The target is the CRISPR-associated endoribonuclease Cas2 from Gammaproteobacteria.

Target sequence: MATWVVAYDISDNRRRLQVHRVLRGFGAPVQKSVFVCPLDGRRKARLAQLLAEQKLEAGDRLDWFLIQSAEAHGPGVQPVALEPVAFVIAE

Starting minibinder sequence: SKMLEEIIEIYREIGMPEEDIKKTIEELKKMNPLQIAIKAIAAFRETTAELGIDSPEALYRLIAVLEKYMPSIKIEYTRN

The predicted pose of the binder on its target:
């Protein structure tokens, strides 16, 4: 389980709404056109496949940020992926 | 803090409105390191998308600032 941030810049309203709907199945919005998605390897691959099916065009941008936190230093604590922070952003 | 000051400079460089900078910084002050990384990147990307710009050098600087002041955080950026 890893914390992924997905940010997109899509000018076409229909494509942008479809990308938003796909991302809602995997995470929560943080800002306009930015999602935080807790994903393992299979879910990351599935999300990438679904986003590729949206037929993004040359002017569209979609970026991935993998954010890792080294939280292993507490007593008895193993390194774990932190739960994503859900921010409610107006659409 | 020196981290927040450096973030403000980056936000000003990309043209984030002062009102939005102020709001974002106040939110960051209430957050843990993971939340700060997520929110700071999110605000950056929302701003560049709204302005129709692509500022990869400024984005890399933002990531470097976050990792510098929060050494428990690692950020891997994949551009597509």

All structures and binding effects described here are computed predictions, not measurements.

## Step 1: Q35W/I41Y/T78Y

Relative to the starting design, Q35W/I41Y/T78Y makes a poorer predicted binder of Cas2. Binder W35 reaches target V30 and L82, Y41 adds target V5 and A7 to its contact with F65, and Y78 lies against target W4 and W64. However, binder A42, R45 and E46 lose contacts, so the bulky rings may disturb the fit of that helix. The starting design stays.

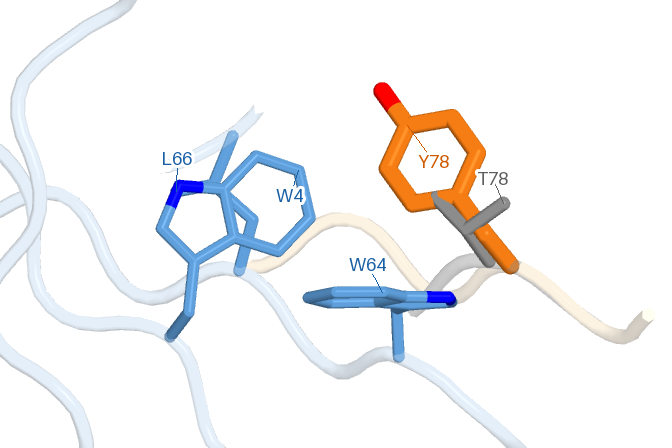
T78Y, with the old side chain in gray, the new one in orange, and target W4, W64 and L66 in blue. Here and below, any dashes link polar atoms that lie close in one sampled model; the discussion ignores those that don't recur across predictions.

## Step 2: I41L/A43N/N80H

Binding after I41L/A43N/N80H is predicted to be about the same. Binder L41 meets target F65 as isoleucine does, N43 gains a hydrogen bond to target Q31, and the terminal H80 settles against target W64. Contacts lost at binder A42 and E46 may cancel these gains, and the replacements are not kept.

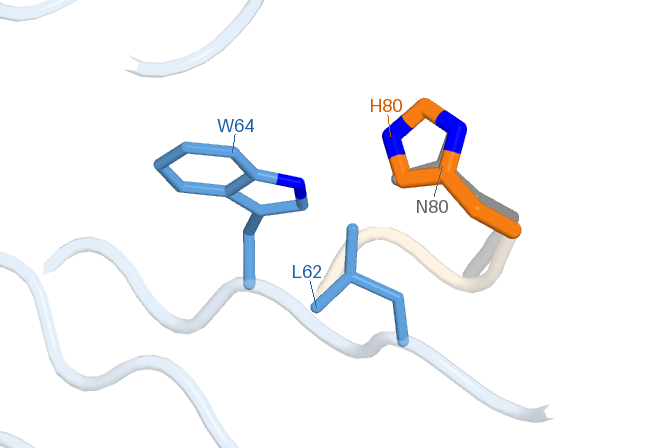
N80H with target L62 and W64.

## Step 3: A37R/E46D/L59M

If A37R/E46D/L59M goes ahead, the starting design is expected to remain the better binder by far. The variant cannot be placed reliably, leaving only the old contacts as clues. Arginine may fit badly where the small binder A37 meets target I67, and aspartate may fall short of the hydrogen bonds that E46 makes with target Q31 and K32.

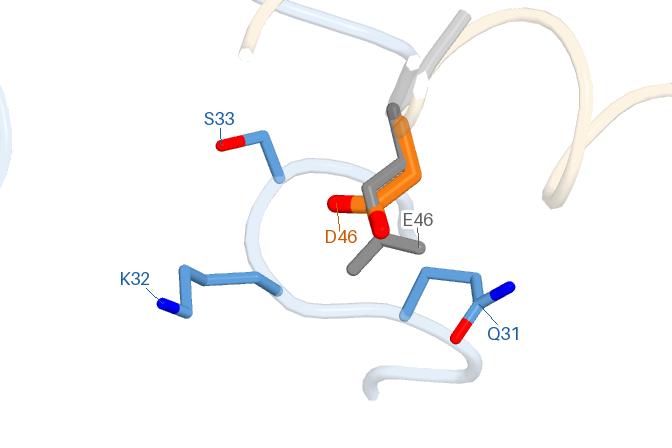
E46D with target Q31, K32 and S33.

## Step 4: E46T/E50K/T78E

Introducing E46T/E50K/T78E into the binder raises its predicted affinity. On the binder's strand, E78 keeps the backbone hydrogen bond with target W64, rests against target W4 and W64, and adds a salt bridge to target K44. On the helix, T46 preserves the hydrogen bonds to target Q31 and the K32 backbone, while K50 makes no lasting contact. The new charge pair is a plausible cause, though it is not tested alone. This becomes the best design so far.

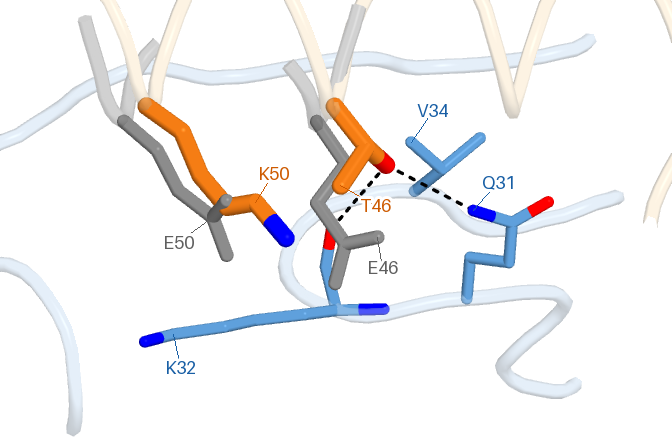
E46T and E50K with target Q31, K32 and V34.

## Step 5: A37V/A49R/N80Q

What A37V/A49R/N80Q does, basically, is reduce predicted binding. Binder V37 still touches target I67, and Q80 gains a backbone hydrogen bond with target L62. R49 stays against target D9 but brings positive charge near target K32, whose backbone loses its bond to binder T46. Repulsion may outweigh the gain at the tail, and the set is dropped.

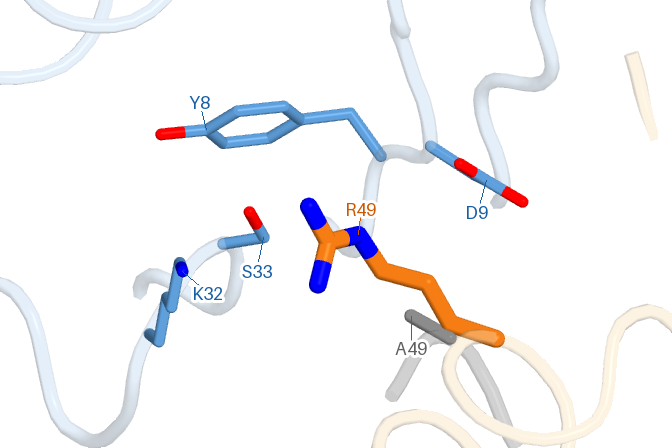
A49R with target Y8, D9, K32 and S33.

## Step 6: R45K/D54E/E78R

Relative to the best design so far, R45K/D54E/E78R gives a poorer binder in the prediction. Binder K45 and E54 preserve the salt bridges to target D63 and R61, respectively, although K45 loses a hydrogen bond to the target A7 backbone. The likelier cost is at R78, where attraction to target K44 turns into a meeting of like charges.

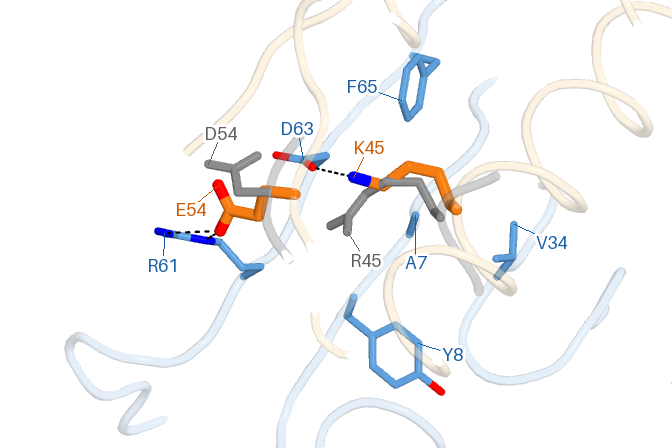
R45K and D54E with target A7, R61, D63 and F65.

## Step 7: R45H/I73A/E76R/E78D

Computed binding after R45H/I73A/E76R/E78D is weaker. Binder H45 trades the salt bridge with target D63 for a hydrogen bond to the target Y8 backbone. Along the strand, R76 keeps its backbone pairing, but A73 only grazes target S69, and the shorter D78 loses the side-chain contacts with target K44, W4 and W64. These strand losses may explain the result.

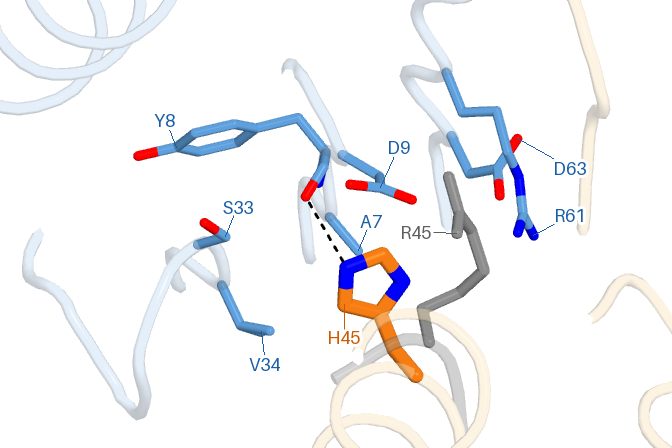
R45H with target A7, Y8, V34 and D63.

## Step 8: K39V/A49L/S72A/R79E

If K39V/A49L/S72A/R79E goes ahead, the best design so far will be roughly matched in predicted binding. Binder E79 turns a like-charge encounter with target R61 into a salt bridge, but V39 and T46 no longer hydrogen-bond to target Q31. L49 still meets target D9, and A72 keeps its backbone bond to target A70. Gains and losses seem to balance, and nothing is carried forward.

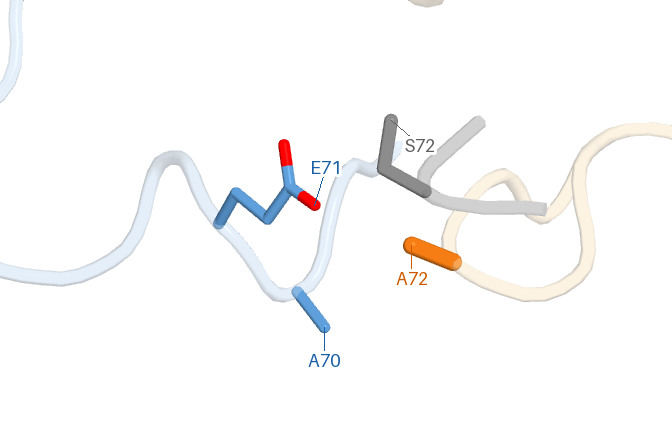
S72A with target A70 and E71.

## Step 9: L59R/E78K/R79G

Introducing L59R/E78K/R79G sharply lowers the modelled affinity, and the binder shifts on the target. R59 puts a charge where leucine offers a nonpolar surface to target F65, close to the positive target R61. K78 forfeits the salt bridge to target K44, and G79 makes little contact. Added positive charge probably suits neither site.

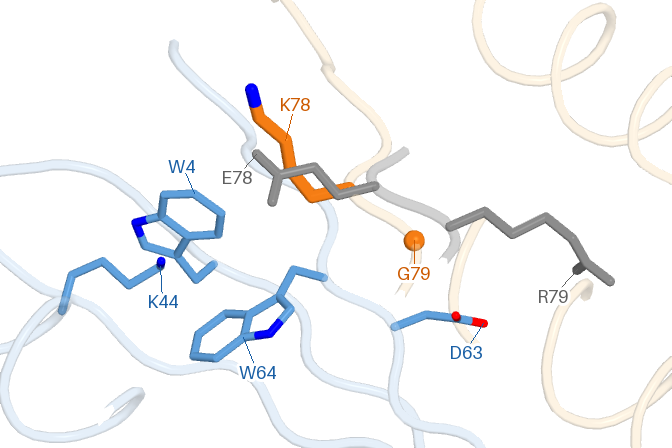
E78K and R79G with target W4, K44, D63 and W64.

## Step 10: M31L/P33R/Q35R/D54I

The basic effect of M31L/P33R/Q35R/D54I is to reduce computed binding. Binder positions 31 and 33 have little or no target contact before or after, and position 35 moves from target L82 to F87. In the binder's loop, I54 still touches target R61 but cannot form aspartate's salt bridge, which may account for the decline.

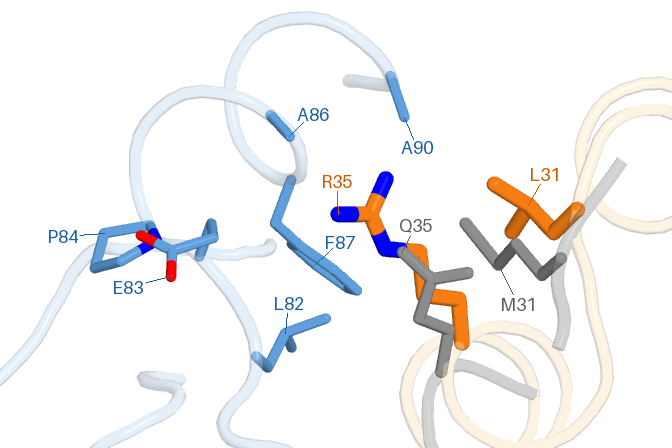
Q35R and M31L with target L82, E83 and F87.

## Step 11: A42L/A49Q/Y77R

Compared with the best design so far, A42L/A49Q/Y77R makes a far poorer predicted binder. No trustworthy complex emerges, so any explanation is tentative. Binder A42 sits against target V30, Q31 and V34, where leucine may lack room. Y77R removes a ring that lies against target F65 and a hydroxyl suited to bonding with target D63.

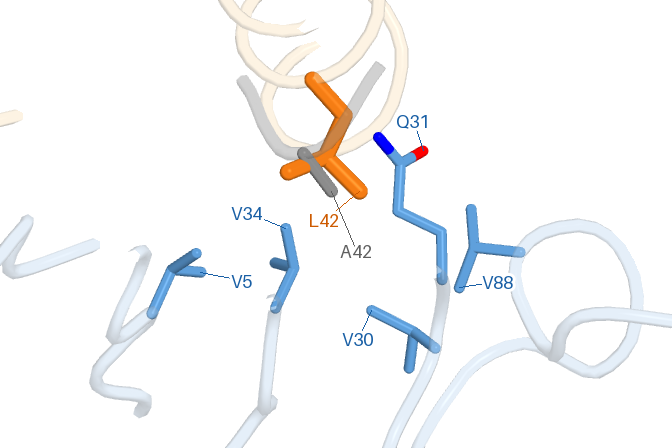
A42L with target V30, Q31 and V34.

## Step 12: K39L/R45Q/R79G

Binding after K39L/R45Q/R79G is expected to be about the same. Binder Q45 keeps the contacts with target A7 and F65 and replaces the salt bridge to target D63 with a hydrogen bond. L39 exchanges target Q31 for F87. Removing both arginines from near target R61 may offset the lost polar contacts, suggesting that position 45 need not be charged. The step 4 design stays.

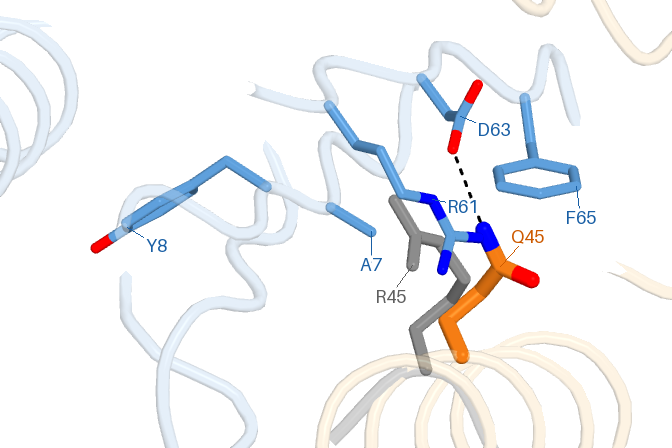
R45Q with target A7, R61, D63 and F65.

## Step 13: D54E/I73S/I75V/E76L

If D54E/I73S/I75V/E76L goes ahead, the best design so far is predicted to remain much the stronger binder. The variant's placement is too uncertain to read. Binder I73 and I75 rest against target S69 and I67 beforehand, so shrinking both may loosen the strand, though the other replacements could contribute.

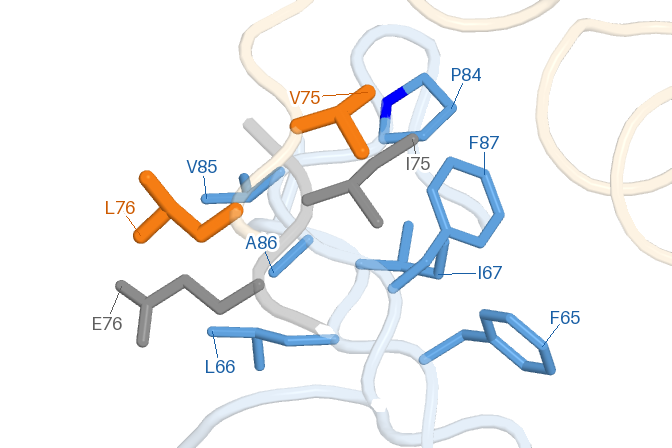
E76L and I75V with target F65, L66 and I67.

## Step 14: T46V/K74I/Y77E/E78D

Introducing T46V/K74I/Y77E/E78D greatly lowers predicted affinity. Binder V46 lacks threonine's hydroxyl and loses the hydrogen bonds to target Q31 and K32. E77 sets a negative charge beside target D63, where tyrosine makes a hydrogen bond. Since I74 keeps its backbone pairing and D78 reaches target K44 this time, positions 46 and 77 are the likelier causes.

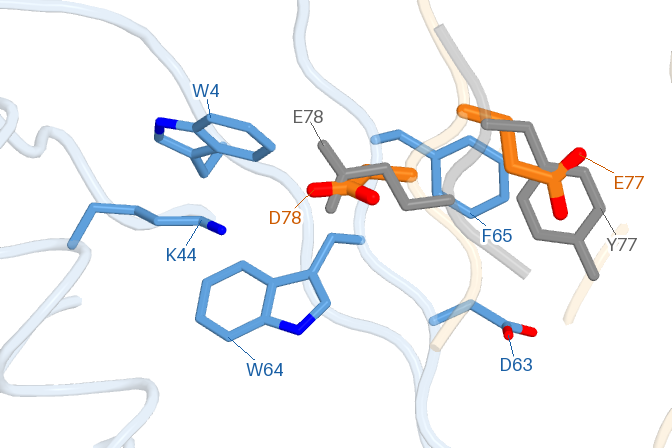
E78D and Y77E with target K44, D63, W64 and F65.

## Step 15: N32Y/A43Q/Y77N

What N32Y/A43Q/Y77N does is cut modelled binding severely. The binder sits differently, with its loop residue Y32 against target H73, G74 and P75, while Q43 and N77 have no stable partners. Losing tyrosine's hold on target D63 and F65 is a likely cause, consistent with the other replacements at binder position 77.

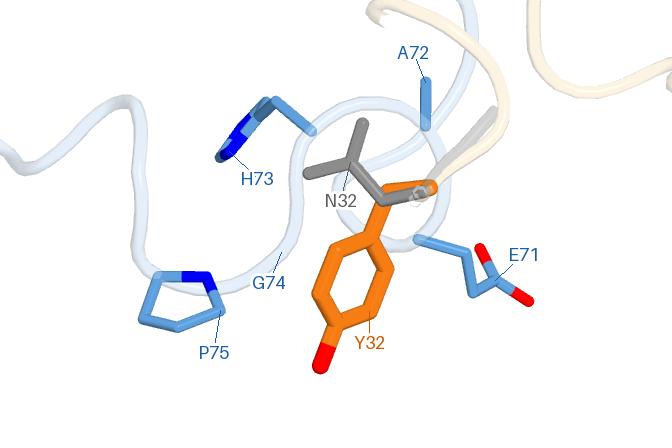
N32Y, with the old binder overlaid on the new pose, beside target H73, G74 and P75.

## Step 16: L34I/R45H/I63L/S72N

Relative to the best design so far, L34I/R45H/I63L/S72N makes a better predicted binder, and the set is kept. Binder H45 gives up the salt bridge to target D63 but avoids arginine's like charge near target R61, nestles against target A7, Y8 and V34, and hydrogen-bonds to the Y8 backbone. Binder R79 now pairs with target D63. L63 gains contact with target F65, I34 moves from target I67 to S69, and N72 keeps its backbone bond.

H45 makes the same contacts in step 7, where predicted binding falls. Retaining binder I73 and E78 may be the difference, but no single replacement can take the credit.

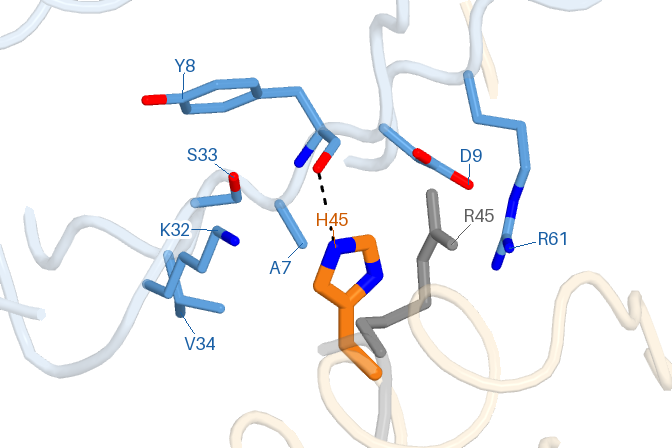
R45H with target A7, Y8, V34 and R61.

## The final design

The best design overall combines steps 4 and 16, giving L34I/R45H/E46T/E50K/I63L/S72N/T78E, and is predicted to bind far better than the start.

Final sequence: SKMLEEIIEIYREIGMPEEDIKKTIEELKKMNPIQIAIKAIAAFHTTTAKLGIDSPEALYRLLAVLEKYMPNIKIEYERN

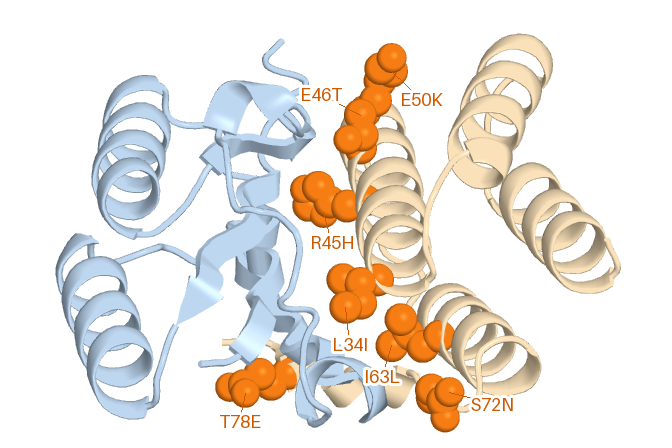
The final complex, with the target in pale blue, the binder in pale orange, and side chains that differ from the start as orange spheres.

## What Cas2 wants from a binder

The predictions favor a binder strand whose backbone pairs with target W64, L66 and Q68. On it, they favor isoleucines at 73 and 75, tyrosine at 77 for target D63 and F65, and glutamate at 78 for target K44 and the nearby tryptophans.

On the binder's helices, they favor alanines at 37 and 42 and aliphatic side chains at 38, 41, 59 and 63, the last three covering target F65. Histidine suits position 45 in the final setting, threonine at 46 bonds to target Q31, and an acid at loop position 54 pairs with target R61.

Because the replacements come in groups, these preferences are inferences. The predictions argue against adding positive charge near target K32, K44 or R61, crowding the helix face, trimming the strand's side chains, or replacing binder Y77.